# Fitting a Small Helical Binder to a Repeat Protein

The target is a tetratricopeptide repeat protein from Bradyrhizobium, possibly a single domain of a longer chain. Repeats of this family are pairs of helices that stack side by side and often serve as docking surfaces for other proteins. The binder, an 88-residue minibinder, covers a patch made mostly of helices. Its middle is greasy, with leucines, a methionine and a tyrosine. Around that lie asparagines, a small glycine and serine stretch, and charged residues of both signs.

Everything here, structures and outcomes alike, comes from computer prediction; no binding was measured in the lab.

Target sequence: MDPRKRRVGAASYERIRRFDLADQAYAQAIRLGGETVQILNDQGYSYMLRGNLSAARRKFEKAYSLDPGNPVIANNLELLNGSRRFIERPPNNQP

Starting binder sequence: MSEEEREELLREFKEAIEETEERLEKSGLSPENREIVEESLEFMRFLYLVLKDPGKYPRLFRLLRGNLRGILEYRKEFVEEIFREEEE

Folding the sequences together gives this model.
Amino acid sequence: MDPRKRRVGAASYERIRRFDLADQAYAQAIRLGGETVQILNDQGYSYMLRGNLSAARRKFEKAYSLDPGNPVIANNLELLNGSRRFIERPPNNQP
Amino acid sequence: MSEEEREELLREFKEAIEETEERLEKSGLSPENREIVEESLEFMRFLYLVLKDPGKYPRLFRLLRGNLRGILEYRKEFVEEIFREEEE
């Protein structure tokens, strides 16, 4: 099954997002200035819009390690946890 | 999006999610196809959670709102095809 076909109803949606061009831009930005929190966060959103939630999680986790306690990143990770499975809350003494 | 449209779409997402969960539990899918269906299910749950609380996810809701019904219909059809191919 063609990945582009799974987004057929979003043909104009795909044109608006330009995921292949975004990936090229991210790769160049990382080459020039490294994996910043801002780039990782934006990559996370890009993967969420594509439906690749595993890749999105990895980007947000890395962003969170660089900026711990960021409420937007934490909120997105909470959303991804809920969408994957209903995981019990970590112990209260979680660092 | 109107509240009536949002509530109708929430119901449709919930129904699709529950049906897919039930079929997945009863199916004999290959490991690869099981993972594919589980990823689609995760994405439908993701969209459902965003749609349920737009105020908590305002950026995602803005980015997704015009496409949610199209995405749901495509994902339902995609999952159905996987189950049909495995059952044949």

In the starting model, the binder's second helix supplies F43, F46 and L49, which meet the target's L53, M48, L79 and L80. The loop after it brings K56 and Y57 to the target's N75, E78 and L79. The third helix adds R59, paired with the target's D42, and three leucines. Each candidate below is compared with the baseline, the best design up to that point.

## L to M at position 49

Binding to the target after the change from L to M at position 49 was predicted to be much reduced, and the baseline stayed as it was. L49 sits on the binder's second helix, against the target's L79, G82 and S83. With methionine the model gave no trustworthy placement, so there are no new contacts to read. Both side chains are greasy, so polarity doesn't explain the drop; the difference in shape may matter.

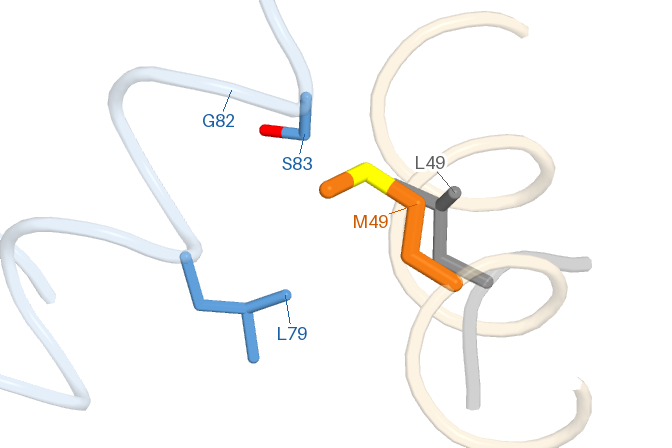
L to M at position 49, with the old side chain in gray, the new one in orange and the target's L79, G82 and S83 in blue. Dashes in these pictures mark polar contacts in a single prediction; only those that persist from model to model count as bonds in the text.

## Y to R at position 57

The predicted affinity conferred by R at position 57 trailed that of the baseline by a wide margin, so the change was not kept. Y57 lies in the binder's loop and rests on the target's N75 and L79. The arginine candidate had no reliable modelled pose. A plausible reason is that a charged chain replaced an aromatic ring beside a greasy leucine.

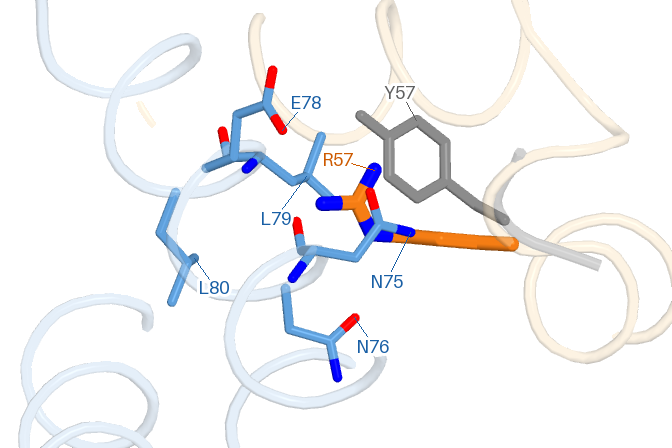
Y to R at position 57, laid onto the earlier design's pose, near the target's N75, N76, E78, L79 and L80.

## E to P at position 42

This candidate was probably a much worse binder, by prediction, and the baseline was retained. E42, on the second helix, touches the target's L53, S83 and R84. Proline left the complex without a dependable pose. Proline fits poorly inside a helix, so the change may have disturbed the helix itself as well as removing a negative charge near R84.

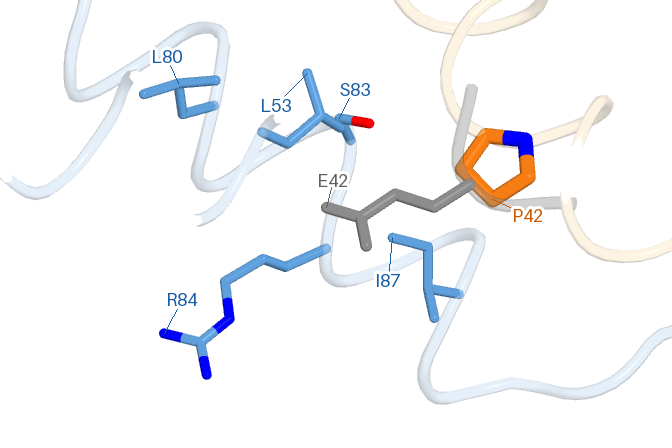
E to P at position 42, with the target's L53, L80, S83, R84 and I87.

## E to K at position 42

Binding after the change from E to K at position 42 was predicted to fall sharply, and the baseline did not move. The same glutamate, next to the target's L53, S83 and R84, was now replaced by a residue of opposite charge. Again the model could not settle on a pose. Lysine would bring positive charge towards the target's positive R84, which probably counts against it.

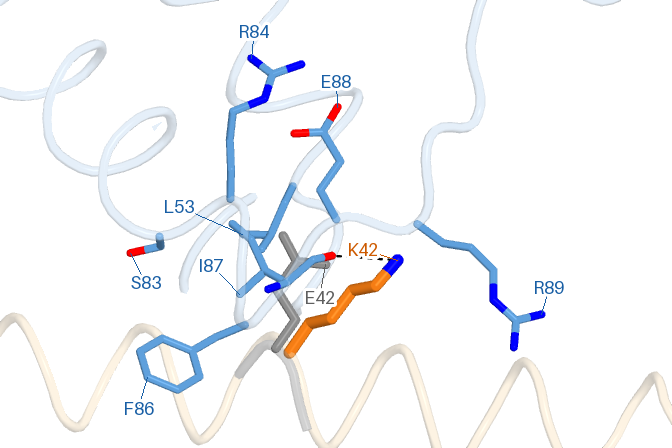
E to K at position 42, with the target's L53, S83, R84, F86, I87, E88 and R89.

## N to R at position 67

The predicted affinity conferred by R at position 67 exceeded that of the baseline, and this candidate became the new baseline. N67, on the third helix, had no steady contact with the target. The arginine came close to the target's R18, which carries the same charge. That should be mildly unfavorable if anything, so the contacts do not explain the gain.

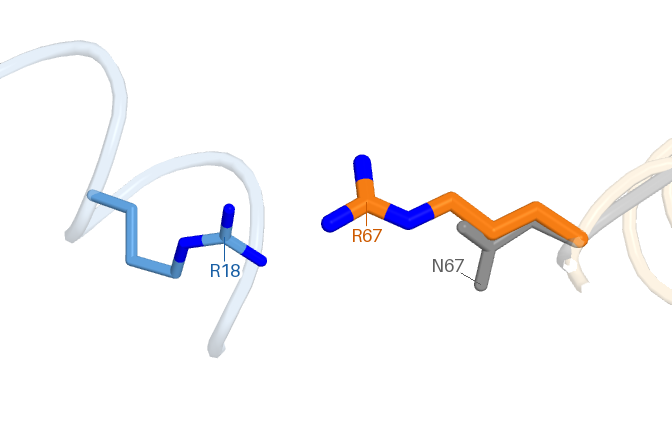
N to R at position 67, with the old binder laid onto the new pose, near the target's R18.

## F to Y at position 43

This candidate was probably a better binder, by prediction, and it replaced the baseline. F43, on the second helix, packed against the target's G51 and L53. Tyrosine kept both contacts, and its side chain added a hydrogen bond to the target's backbone at M48 and L49. The added hydroxyl, on an otherwise similar ring, likely accounts for the improvement.

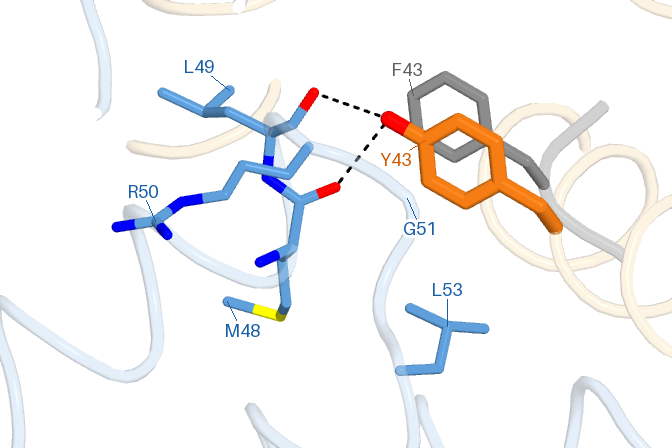
F to Y at position 43, with the target's M48, L49, R50, G51 and L53.

## F to M at position 46

Binding after the change from F to M at position 46 was predicted to be about the same, so the baseline stayed. F46 reaches into the greasy middle of the patch, touching the target's M48, L53, L79 and L80. Methionine held on to the first three and lost L80. One greasy side chain replaced another, which may be why little changed.

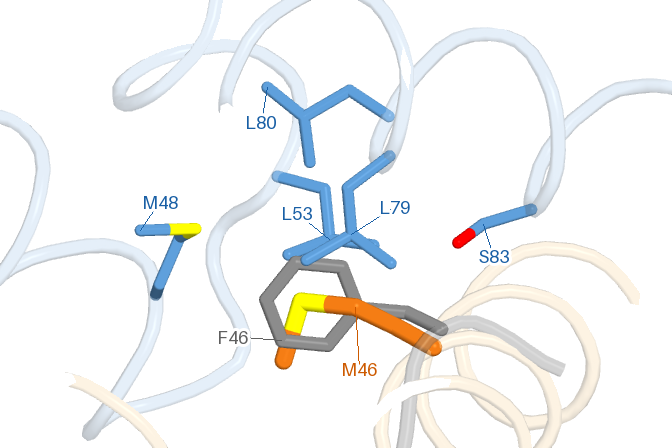
F to M at position 46, with the target's M48, L53, L79, L80 and S83.

## Y to V at position 43

The predicted affinity conferred by V at position 43 fell far short of the baseline's, and the change was dropped. Valine still touched the target's G51 and L53, but the hydrogen bond to the backbone of M48 and L49 was gone. The pose also shifted: the binder's F46 lost the target's L80, its L49 lost S83, and its L63 moved from the target's L49 to Y45. Valine is smaller and has no hydroxyl, and both losses may have contributed.

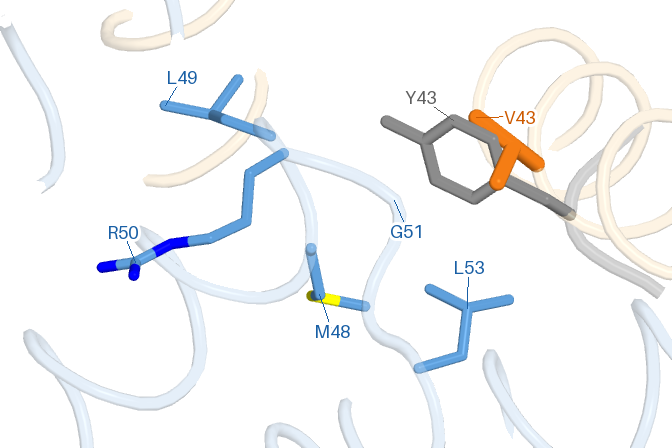
Y to V at position 43, with the target's M48, L49, R50, G51 and L53.

## R to D at position 59

This candidate was probably a much worse binder, by prediction, and the baseline held. R59, on the third helix, forms a salt bridge with the target's D42 and lies against Y45. Aspartate kept the Y45 contact but lost the salt bridge, while the binder's L63 traded the target's L49 for Y45. Putting a negative charge where a positive one had paired with D42 is the likely problem.

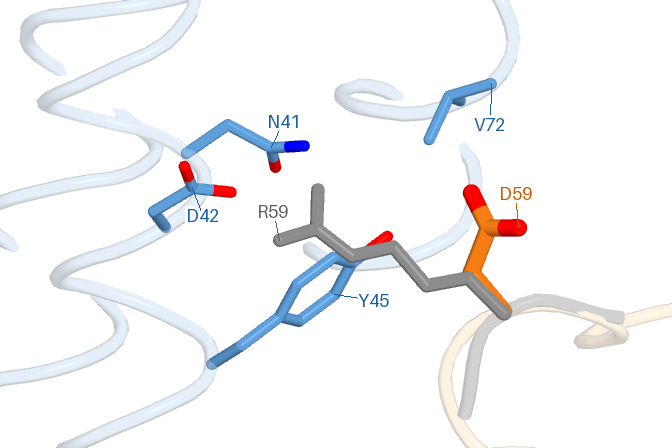
R to D at position 59, with the target's N41, D42, Y45 and V72.

## E to K at position 77

Binding after the change from E to K at position 77 was predicted to be roughly unchanged, and the baseline was kept. This residue, late in the third helix, had no steady contact with the target either before or after. The modelled pose shifted somewhat, without a clear effect. A site that doesn't touch the target would be expected to tolerate such a swap.

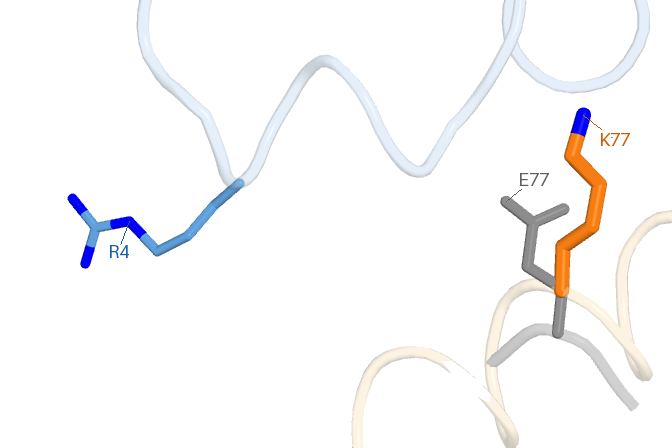
E to K at position 77, with the target's R4.

## Y to M at position 57

The predicted affinity conferred by M at position 57 trailed the baseline's by a large margin, so the change was not adopted. Methionine actually touched more of the target, meeting Y45, M48, N76 and L79 where tyrosine had met N75 and L79. But the pose shifted, the binder's K56 lost its salt bridge with the target's E78, and V50 came away from L79. Losing the aromatic ring may have cost the loop its placement.

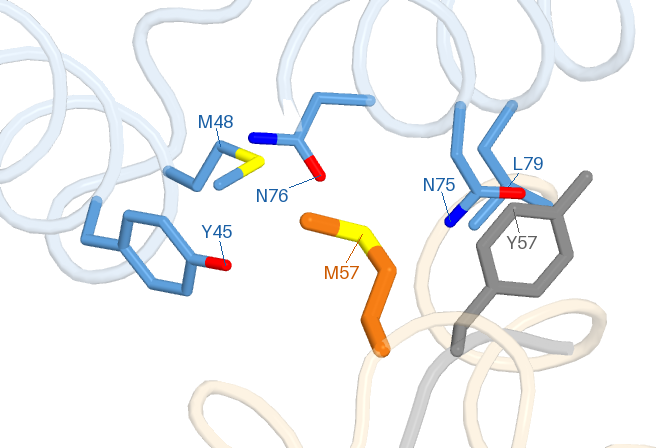
Y to M at position 57, with the target's Y45, M48, N75, N76 and L79.

## Y to W at position 43

This candidate was probably a worse binder, by prediction, and the baseline remained in place. Tryptophan kept the contacts with the target's G51 and L53, yet the side-chain hydrogen bond to the backbone of M48 and L49 disappeared. The ring is larger than tyrosine's and lacks its hydroxyl, so the lost bond is a reasonable explanation.

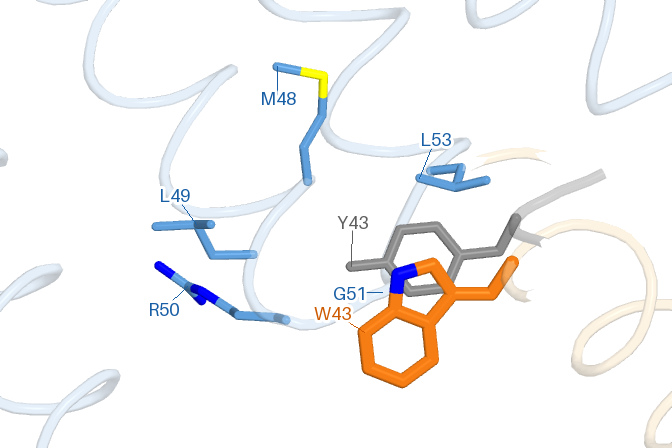
Y to W at position 43, with the target's M48, L49, R50, G51 and L53.

## L to V at position 49

Binding after the change from L to V at position 49 was predicted to be reduced, and the baseline was unaffected. Leucine had touched the target's L79, G82 and S83. Valine kept L79, lost the other two and picked up F86. Valine is greasy but shorter, and probably fills this spot less well.

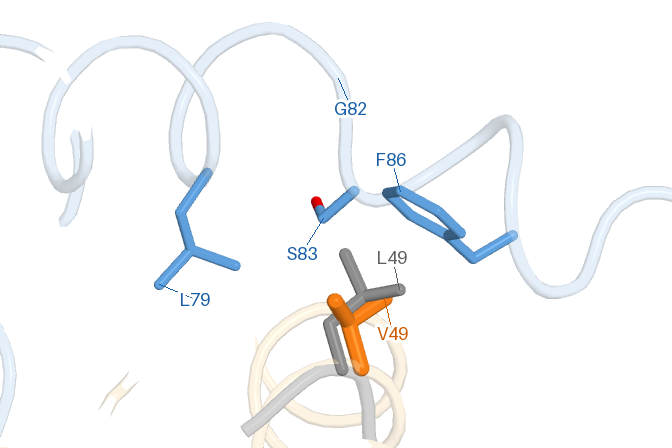
L to V at position 49, with the target's L79, G82, S83 and F86.

## Y to I at position 74

The predicted affinity conferred by I at position 74 roughly equaled that of the baseline, which was left alone. Y74, on the third helix, only grazed the target's V8 and S12, and isoleucine made no steady contact at all. With so little to lose, a neutral result is unsurprising.

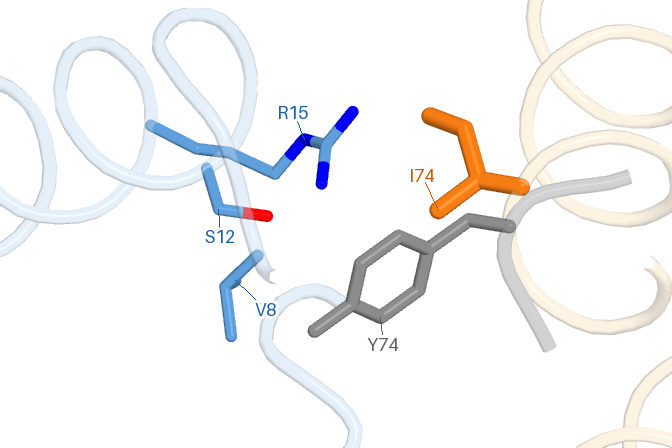
Y to I at position 74, with the target's V8, S12 and R15.

## R to S at position 59

This candidate was probably a worse binder, by prediction, and did not displace the baseline. Serine is short and uncharged. It lost both the salt bridge with the target's D42 and the contact with Y45, leaving no steady contact at this position, and the pose shifted. The missing positive charge is the likeliest cause.

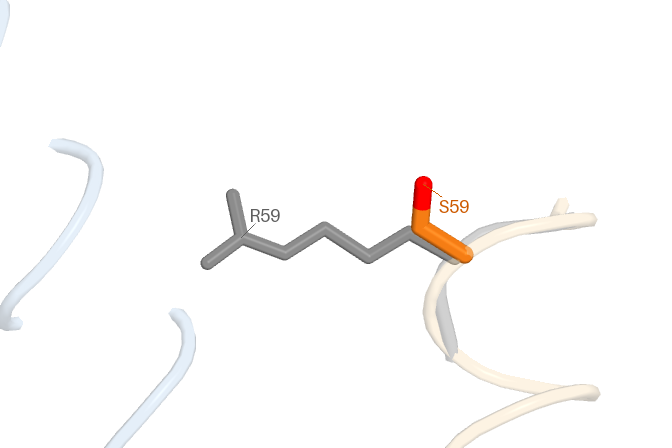
R to S at position 59, with the old binder laid onto the new pose and no target residue close enough to be drawn.

## R to I at position 45

Binding after the change from R to I at position 45 was predicted to stay about level, so the baseline stood. R45, on the second helix, rested on the target's S83 and R85. Isoleucine kept S83 and exchanged R85 for F86 and I87, while the binder's L41 and E42 also gained I87. The new greasy contacts may simply have offset the one that was lost.

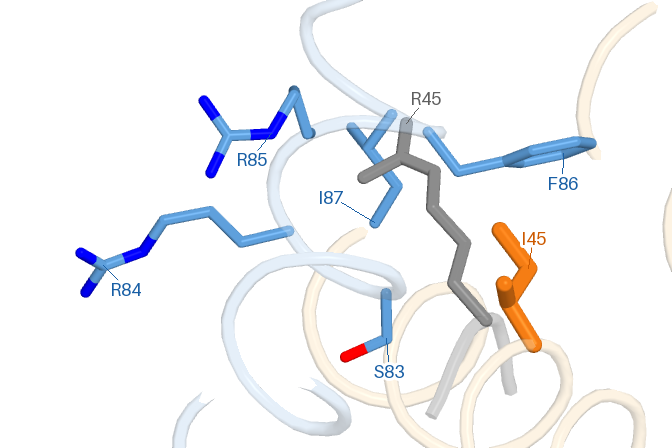
R to I at position 45, with the target's S83, R84, R85, F86 and I87.

## Y to A at position 57

The predicted affinity conferred by A at position 57 was lower than the baseline's, and the change was set aside. Alanine only skimmed the target's N76 and L79. Nearby, K56 gained contacts with E78 and L79, but the binder's L49 and V50 both lost L79, and L63 swapped the target's L49 for Y45. Alanine is probably too small to replace the tyrosine ring.

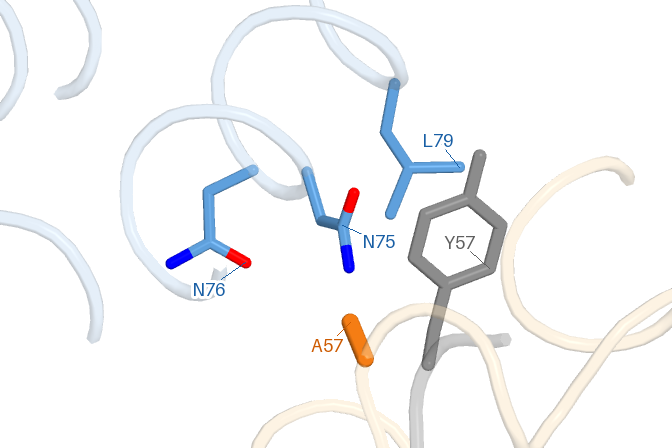
Y to A at position 57, with the target's N75, N76 and L79.

## L to N at position 49

This candidate was probably a worse binder, by prediction, and the baseline was not changed. Asparagine stayed near the target's L79, G82 and S83 but made only faint contact with them, while the binder's L63 gained Y45. A polar side chain is a poor partner for L79, which likely explains the result.

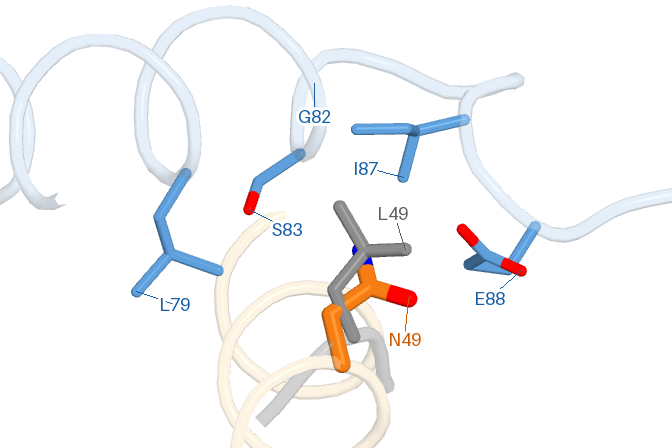
L to N at position 49, with the target's L79, G82, S83, I87 and E88.

## The best design

The overall best carries two changes from the start, N to R at position 67 and F to Y at position 43. It is predicted to bind far better than the starting design, and its modelled interface is confident.

Final binder sequence: MSEEEREELLREFKEAIEETEERLEKSGLSPENREIVEESLEYMRFLYLVLKDPGKYPRLFRLLRGRLRGILEYRKEFVEEIFREEEE

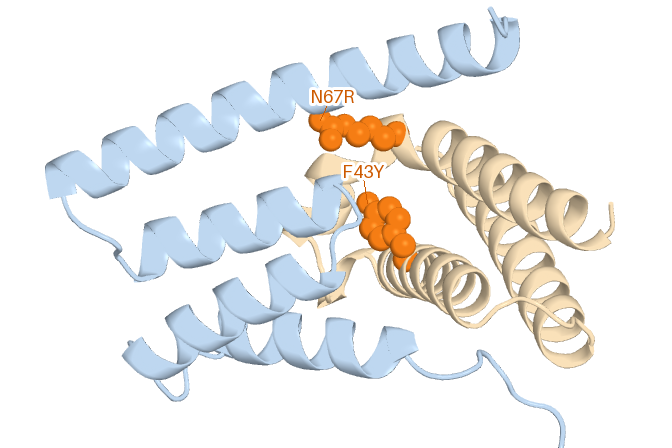
The whole final complex, with the target in pale blue, the binder in pale orange and the side chains that differ from the start as orange spheres.

## What this target wants from a binder

The predictions favor a second helix that presents a precise set of side chains. At position 43 they favor tyrosine, which combines an aromatic ring with a hydrogen bond to the target's backbone at M48 and L49; phenylalanine, tryptophan and valine all ranked lower without that bond. At position 49 they favor leucine over methionine, valine and asparagine, so being greasy is not enough there. Position 46 appears to need a greasy side chain, but accepts phenylalanine or methionine.

Charge matters at the edges. Position 59 favors arginine, opposite the target's D42; serine was predicted to be worse, and aspartate much worse. Position 42 favors glutamate, which pairs with the target's R84 in the final model; lysine and proline are best avoided. In the loop, position 57 favors tyrosine over arginine, methionine and alanine, which suggests an aromatic ring is wanted beside N75 and L79.

Other positions look more forgiving. Arginine or isoleucine served about equally at position 45, and the single swaps at 74 and 77 made little difference. Arginine at position 67 is favored too, though its contacts offer no reason, so it is a weaker guide for new designs.